Side-chain substitutions in a nanobody against a Vogesella hydrogenase

The surface that this nanobody covers on its target, a hydrogenase protein from Vogesella, is built from helices and neighbouring loops and mixes hydrophobic side chains with charged ones. All structures and outcomes described here were computed, and none was measured in an experiment.

Target sequence: MQSYIPTFDSVALRLDALGYSQTDAAKLDALAAEHPQLVLMLNADPHQHPEVADNAIIVPEVLKSLPGATPHVCWADPAASRTLASRFGVLKYPALVFLRGGQYTGVIVGLMDWPDVVHRFAELLAAPSRRPPSVGIPVTSPTSGACQ

Starting nanobody: QVQLVESGGGLVQPGGSLRLSCAASGFPFRFYTMNWVRQPPGKGLEWVSGIRGLLGVTTYADSVEGRFTIIRDNDKKMVYLQMTSLKTEDTAVYYCAKDKVIARWRLGNLDALVSEGQGTQVTVSS

Folding the sequences together gives this model.
Amino acid sequence: MQSYIPTFDSVALRLDALGYSQTDAAKLDALAAEHPQLVLMLNADPHQHPEVADNAIIVPEVLKSLPGATPHVCWADPAASRTLASRFGVLKYPALVFLRGGQYTGVIVGLMDWPDVVHRFAELLAAPSRRPPSVGIPVTSPTSGACQ
Amino acid sequence: QVQLVESGGGLVQPGGSLRLSCAASGFPFRFYTMNWVRQPPGKGLEWVSGIRGLLGVTTYADSVEGRFTIIRDNDKKMVYLQMTSLKTEDTAVYYCAKDKVIARWRLGNLDALVSEGQGTQVTVSS
């Protein structure tokens, strides 16, 4: 039996069927205000990042393993994800960004063993707010620093 | 505890067919890529085929493509290797192997695999 890599449109249909909200940079803050715990799925083209399709299956299964956890799950299409990724310091796809009270609490990026992904989810859903990982503030160049 | 138990090997003539089975337990089987690897007499391990659990994508080594079919049954936690048009160079001990992480896309890297079983011997001889 041979299978195919799904299109992002087909991944989006699965996410919609799960009741997960589509969002983007313009909508995210309002959504985060409505939901005390929010999990934001950042996506890319599945042909380049086939793990994107796997997250649409993994996320609901992990949440079934954590019955006391009831975050709202939202997702961004590939274009919206590129904008949001810079806001949260995300360099790889797919990614799961965790927000509590609208504030970043952490991110899951990369491949894990199943017990590790379940543990990391529980940890991030309980984590306190913190600043996302970011590149450092640009150091003033010698020519720029002469004016300051 | 991860357990992988291979069976179904045997002696078969060239051009024949054989189906290998692997019973898996101790991990959430449906999320892991499962693989067959083999060790021909006097040689190192070589990757044969892999099947992803979530999307069912299969891949094959060039030497077996078109002759071997990897199949999984997530309800029974079984992986099969249906082998047809067998050749003497297919003689080897065949091992079932689990990927170390969930959702692995790239297949064929032996260092990314976990093998627990004793293997099952396939001998293709007239």

Residues are numbered sequentially along each chain, not by an antibody scheme. Each step made one substitution in the parent, meaning the best nanobody so far.

The first step, I102F, enlarged a hydrophobic side chain in CDR3, the nanobody's third binding loop. The starting design could not be placed reliably on the target, so the contacts of Ile102 were unknown. The variant looked like a worse binder than the parent in the prediction. It too lacked a reliable placement, leaving the loss unexplained.

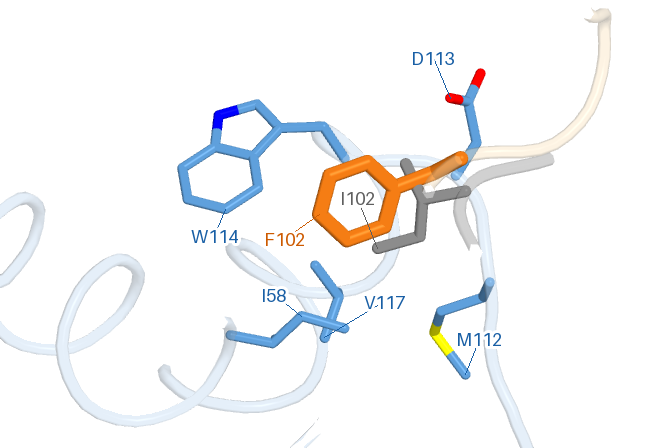
I102F is shown with the old side chain in gray, the new one in orange and target residues, including Ile58, Met112 and Trp114, in blue. Only one of the repeated predictions is pictured each time, with dashes for its possible hydrogen bonds; the text follows the consensus of the predictions, so the two can differ.

A103S added a hydroxyl to the next CDR3 residue, whose partners were also unknown. Introduced into the parent, it produced no net change in predicted binding. The pose stayed uncertain, and alanine was retained.

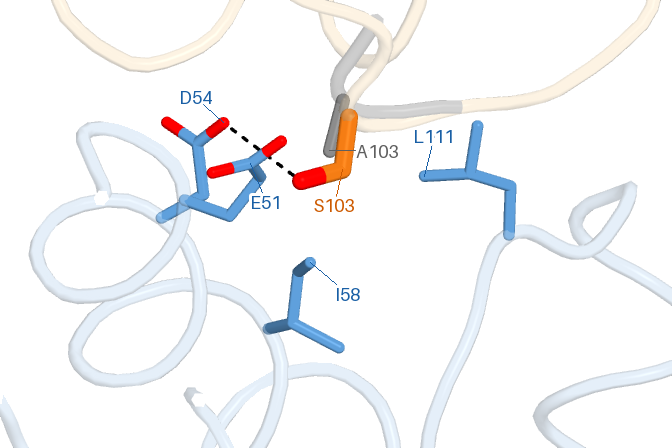
A103S is shown with target Glu51, Asp54, Ile58 and Leu111.

Y32R exchanged a CDR1 tyrosine, with no assignable contacts, for a positively charged arginine. The modelled hold on the target became looser. No trustworthy interface emerged to show why, and the substitution was dropped.

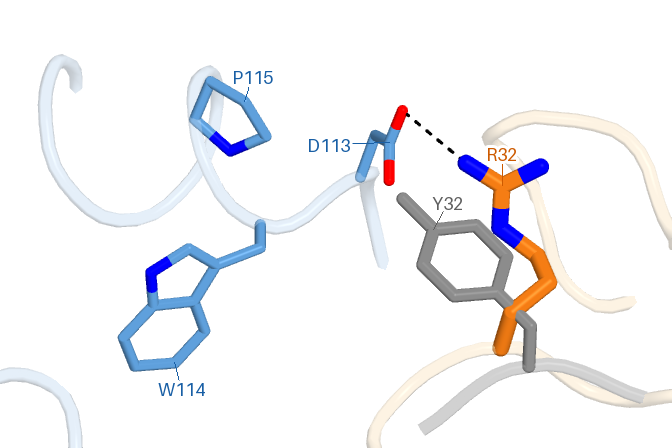
Y32R is shown with target Asp113, Trp114 and Pro115.

Y32L replaced the same tyrosine with a smaller, nonpolar leucine. This was predicted to be detrimental to binding and was also dropped. The pose remained unresolved, but hydrophobicity alone seemed a poor substitute for the ring and its hydroxyl.

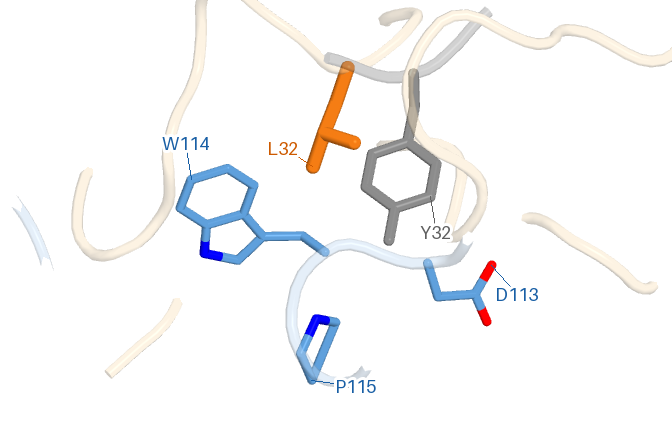
Y32L is shown with target Asp113, Trp114 and Pro115.

V101F put an aromatic ring in place of CDR3's Val101, whose contacts were undetermined. Modelled with the target, the variant was seemingly a weaker binder, so valine stayed. There was no dependable structure from which to read a cause.

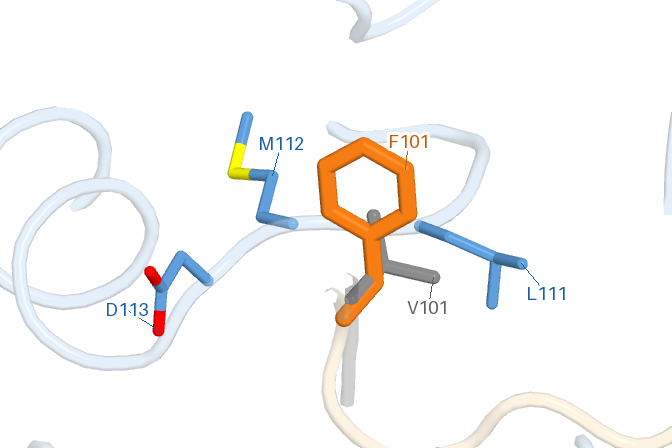
V101F is shown with target Leu111, Met112 and Asp113.

Y32K was evaluated next, placing a flexible, positive lysine at the nanobody's still unplaced Tyr32. The result was computed to bind more loosely than the parent, again without a settled pose. Since arginine, leucine and lysine all fell short, something particular to tyrosine probably mattered, and it was kept.

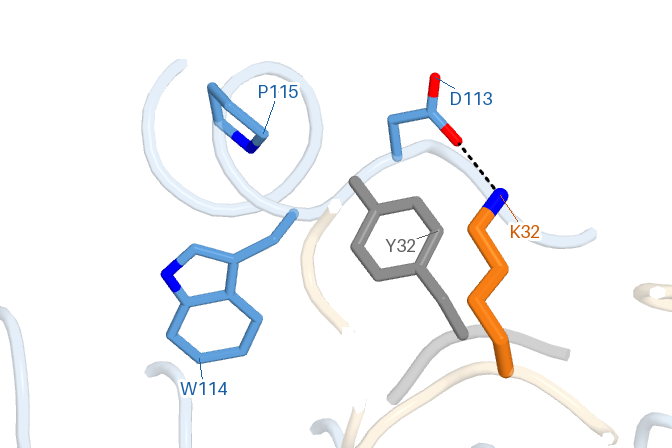
Y32K is shown with target Asp113, Trp114 and Pro115.

L55Y introduced a tyrosine into CDR2, where Leu55 had no defined partners. The variant looked like a better binder in the prediction and became the parent. The complex could now be modelled with confidence: Tyr55 lay against target Tyr4, Pro6, Ala53 and Ile57 and hydrogen-bonded to the backbone of Ala53. Its ring plausibly bridged the target's N-terminal loop and a helix, while the hydroxyl supplied an anchor that leucine could not.

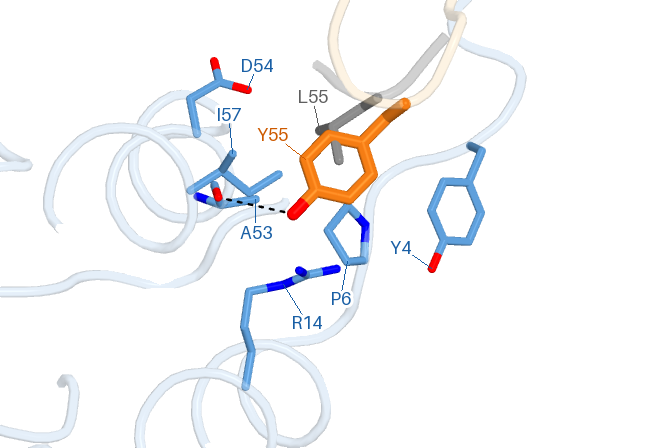
L55Y is shown with target Tyr4, Pro6, Ala53 and Ile57.

F31M substituted methionine for a CDR1 phenylalanine that rested against target Ile58, Glu61 and Trp114. It produced a large loss in predicted binding and was discarded. The nanobody no longer had a definite placement, suggesting that a flexible chain could not stand in for the flat, rigid ring.

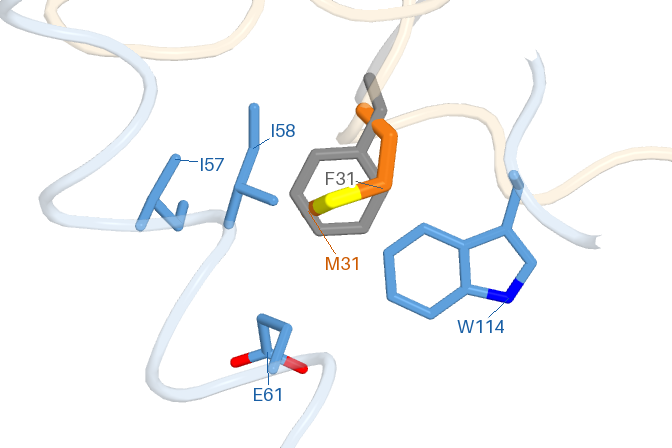
F31M is shown with target Ile57, Ile58, Glu61 and Trp114.

P28K changed a CDR1 proline that touched target Trp114. The modelled hold became tighter, and the substitution was carried forward. Lys28 still touched Trp114, but contacts appeared elsewhere: nanobody Val57 met target Tyr4, and nanobody Trp105 packed against target Asp54 and hydrogen-bonded to the backbone of target Pro50. Releasing proline's backbone constraint may have let the nanobody seat itself better, although the added charge could also have contributed.

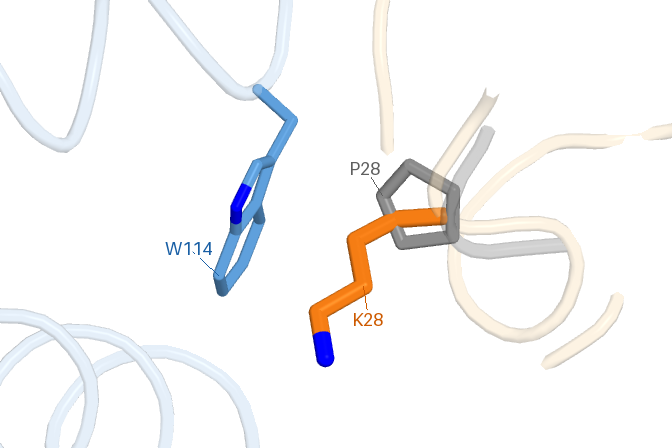
P28K is shown with target Trp114.

F31I placed a branched isoleucine where the nanobody's Phe31 met target Ile58, Glu61 and Trp114. It was predicted to be strongly detrimental to binding and was not kept. As with methionine, the pose became uncertain, implying that this site needed a particular shape as well as hydrophobicity.

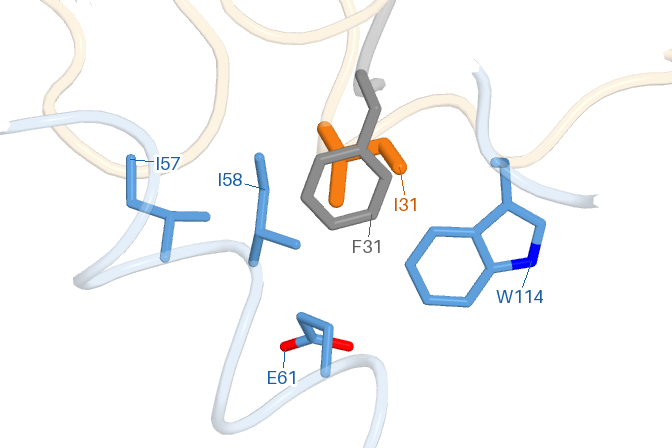
F31I is shown with target Ile57, Ile58, Glu61 and Trp114.

L54R put a positive charge at CDR2's Leu54, which lay against target Asp54 and Ile57. In the modelled complex, the variant was seemingly a much weaker binder, and leucine stayed. No reliable pose remained. Although the nearby aspartate offered an opposite charge, burying arginine and giving up leucine's nonpolar packing may have cost more than any pairing returned.

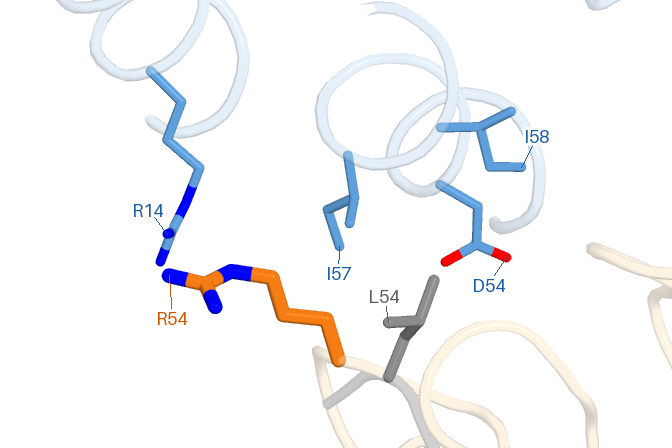
L54R is shown with target Arg14, Asp54, Ile57 and Ile58.

V114T swapped the nanobody's Val114, near the end of CDR3 and without lasting target contact, for a polar residue of similar shape. The variant was computed to bind about as tightly as the parent, which was retained. Threonine made no consistent contact either, probably explaining the indifference.

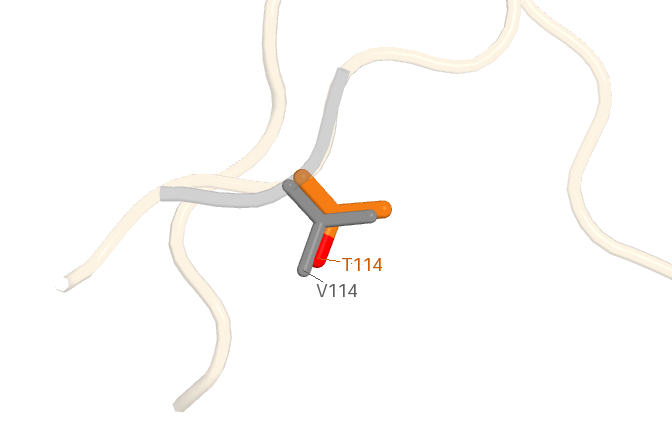
V114T is shown with no target residue close enough to be drawn.

A103G removed the methyl group of CDR3's Ala103, a residue that packed against target Asp54. The variant looked like a better binder in the prediction and became the parent. Gly103 only grazed target Glu51, Asp54 and Leu111. Meanwhile, nanobody Trp105 reached target Pro6, and nanobody Tyr32 traded its hydrogen bond to target Asp113 for packing against that residue. Serine had been neutral here in the starting design, so the gain may have come from the extra room or backbone freedom peculiar to glycine.

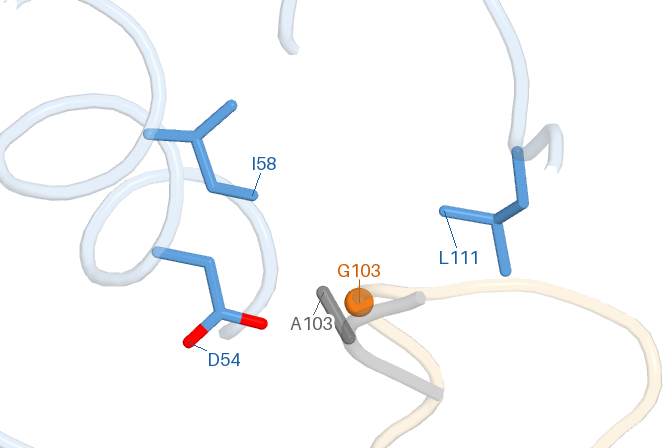
A103G is shown with target Asp54, Ile58 and Leu111.

V101S put a small, polar serine at the nanobody's Val101, which in this parent sat against target Leu111 and Met112. It produced a large loss in predicted binding and was rejected. Ser101 merely brushed target Asp113. Nanobody Ile102 lost both its backbone hydrogen bond with target Met112 and its packing against target Trp114, while nanobody Arg104 lost contact with target Leu111. Valine's hydrophobic fit probably held this stretch of CDR3 against the target loop.

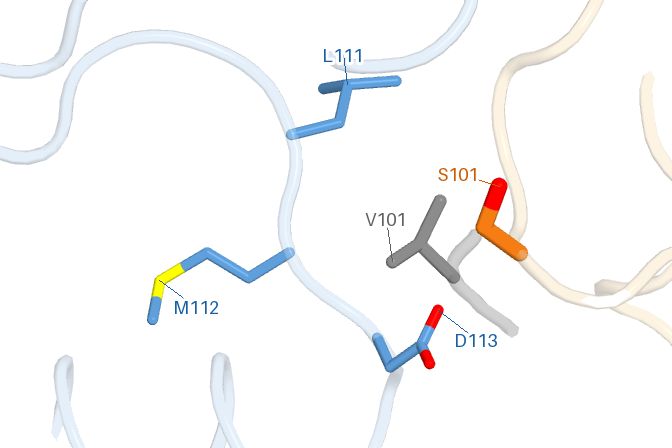
V101S is shown with target Leu111, Met112 and Asp113.

Y32K was then tried in the current parent, where the nanobody's Tyr32 lay against target Asp113 and Trp114 and hydrogen-bonded to the latter's backbone. The modelled hold became far looser, and tyrosine stayed. The variant could not be placed reliably. Like arginine and leucine, lysine presumably could not reproduce the combination of ring packing and a well-positioned hydrogen bond.

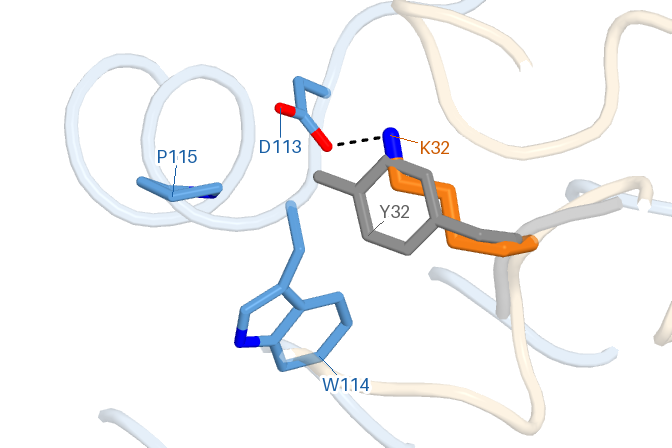
Y32K is shown with target Asp113, Trp114 and Pro115.

F31W enlarged the nanobody ring that contacted target Ile58, Glu61 and Trp114. It was predicted to be strongly detrimental to binding and was discarded. Trp31 kept those partners and added target Ile57, but the salt bridge from nanobody Arg30 to target Glu61 disappeared. Nanobody Trp105 also left target Pro6, and nanobody Tyr32 reverted from packing to hydrogen bonding with target Asp113. The larger ring apparently disturbed its neighbours, which, with the methionine and isoleucine results, pointed to a site fitted to phenylalanine.

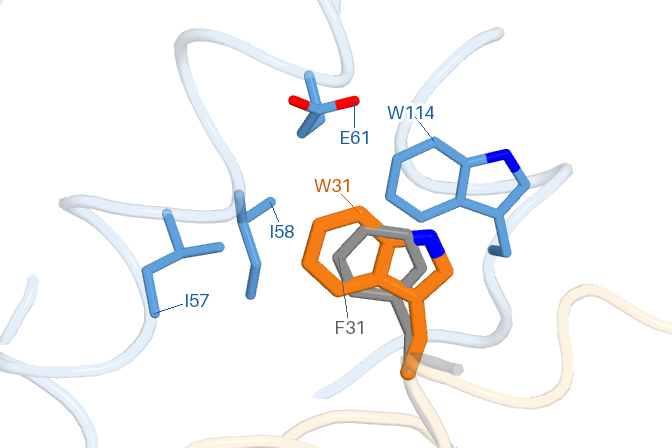
F31W is shown with target Ile57, Ile58, Glu61 and Trp114.

The best design overall was P28K/L55Y/A103G, which had a confidently modelled interface and was predicted to bind far better than the start.

Final nanobody: QVQLVESGGGLVQPGGSLRLSCAASGFKFRFYTMNWVRQPPGKGLEWVSGIRGLYGVTTYADSVEGRFTIIRDNDKKMVYLQMTSLKTEDTAVYYCAKDKVIGRWRLGNLDALVSEGQGTQVTVSS

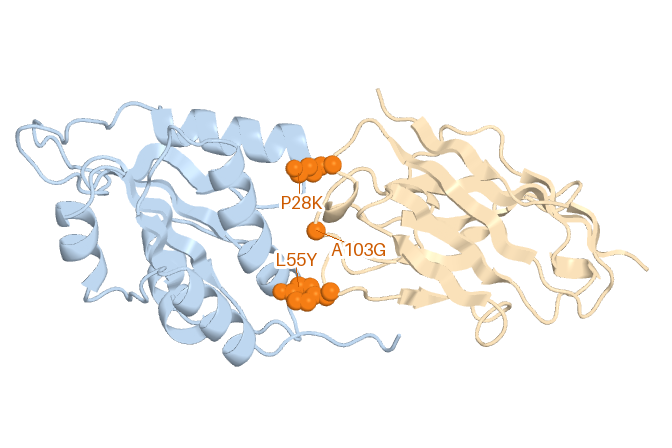
The whole final complex is shown with the target in pale blue, the nanobody in pale orange and the P28K/L55Y/A103G substitutions as orange spheres.

Against this target, the predictions favored closely fitted aromatic and aliphatic side chains. In CDR1, that meant Phe31 against target Ile58 and Trp114, and Tyr32 against target Asp113 and Trp114. In CDR2, it meant a nonpolar Leu54 beside target Ile57, and Tyr55 to combine packing with a hydrogen bond to the target backbone. In CDR3, a compact, hydrophobic Val101 appeared to support the backbone pairing of Ile102 with target Met112. Lysine at nanobody position 28 and glycine at 103 were also preferred, perhaps for letting other residues settle.

The modelled interface also included nanobody Trp105 and salt bridges from nanobody Arg30 and Arg52 to target Glu61 and Asp54, respectively, though no step tested these positions. The predictions disfavored replacing the nanobody's Phe31 or Tyr32, putting arginine at 54, serine at 101, or phenylalanine at 101 or 102. A nearby acidic residue on the target was not, by itself, a reason to add a positive charge.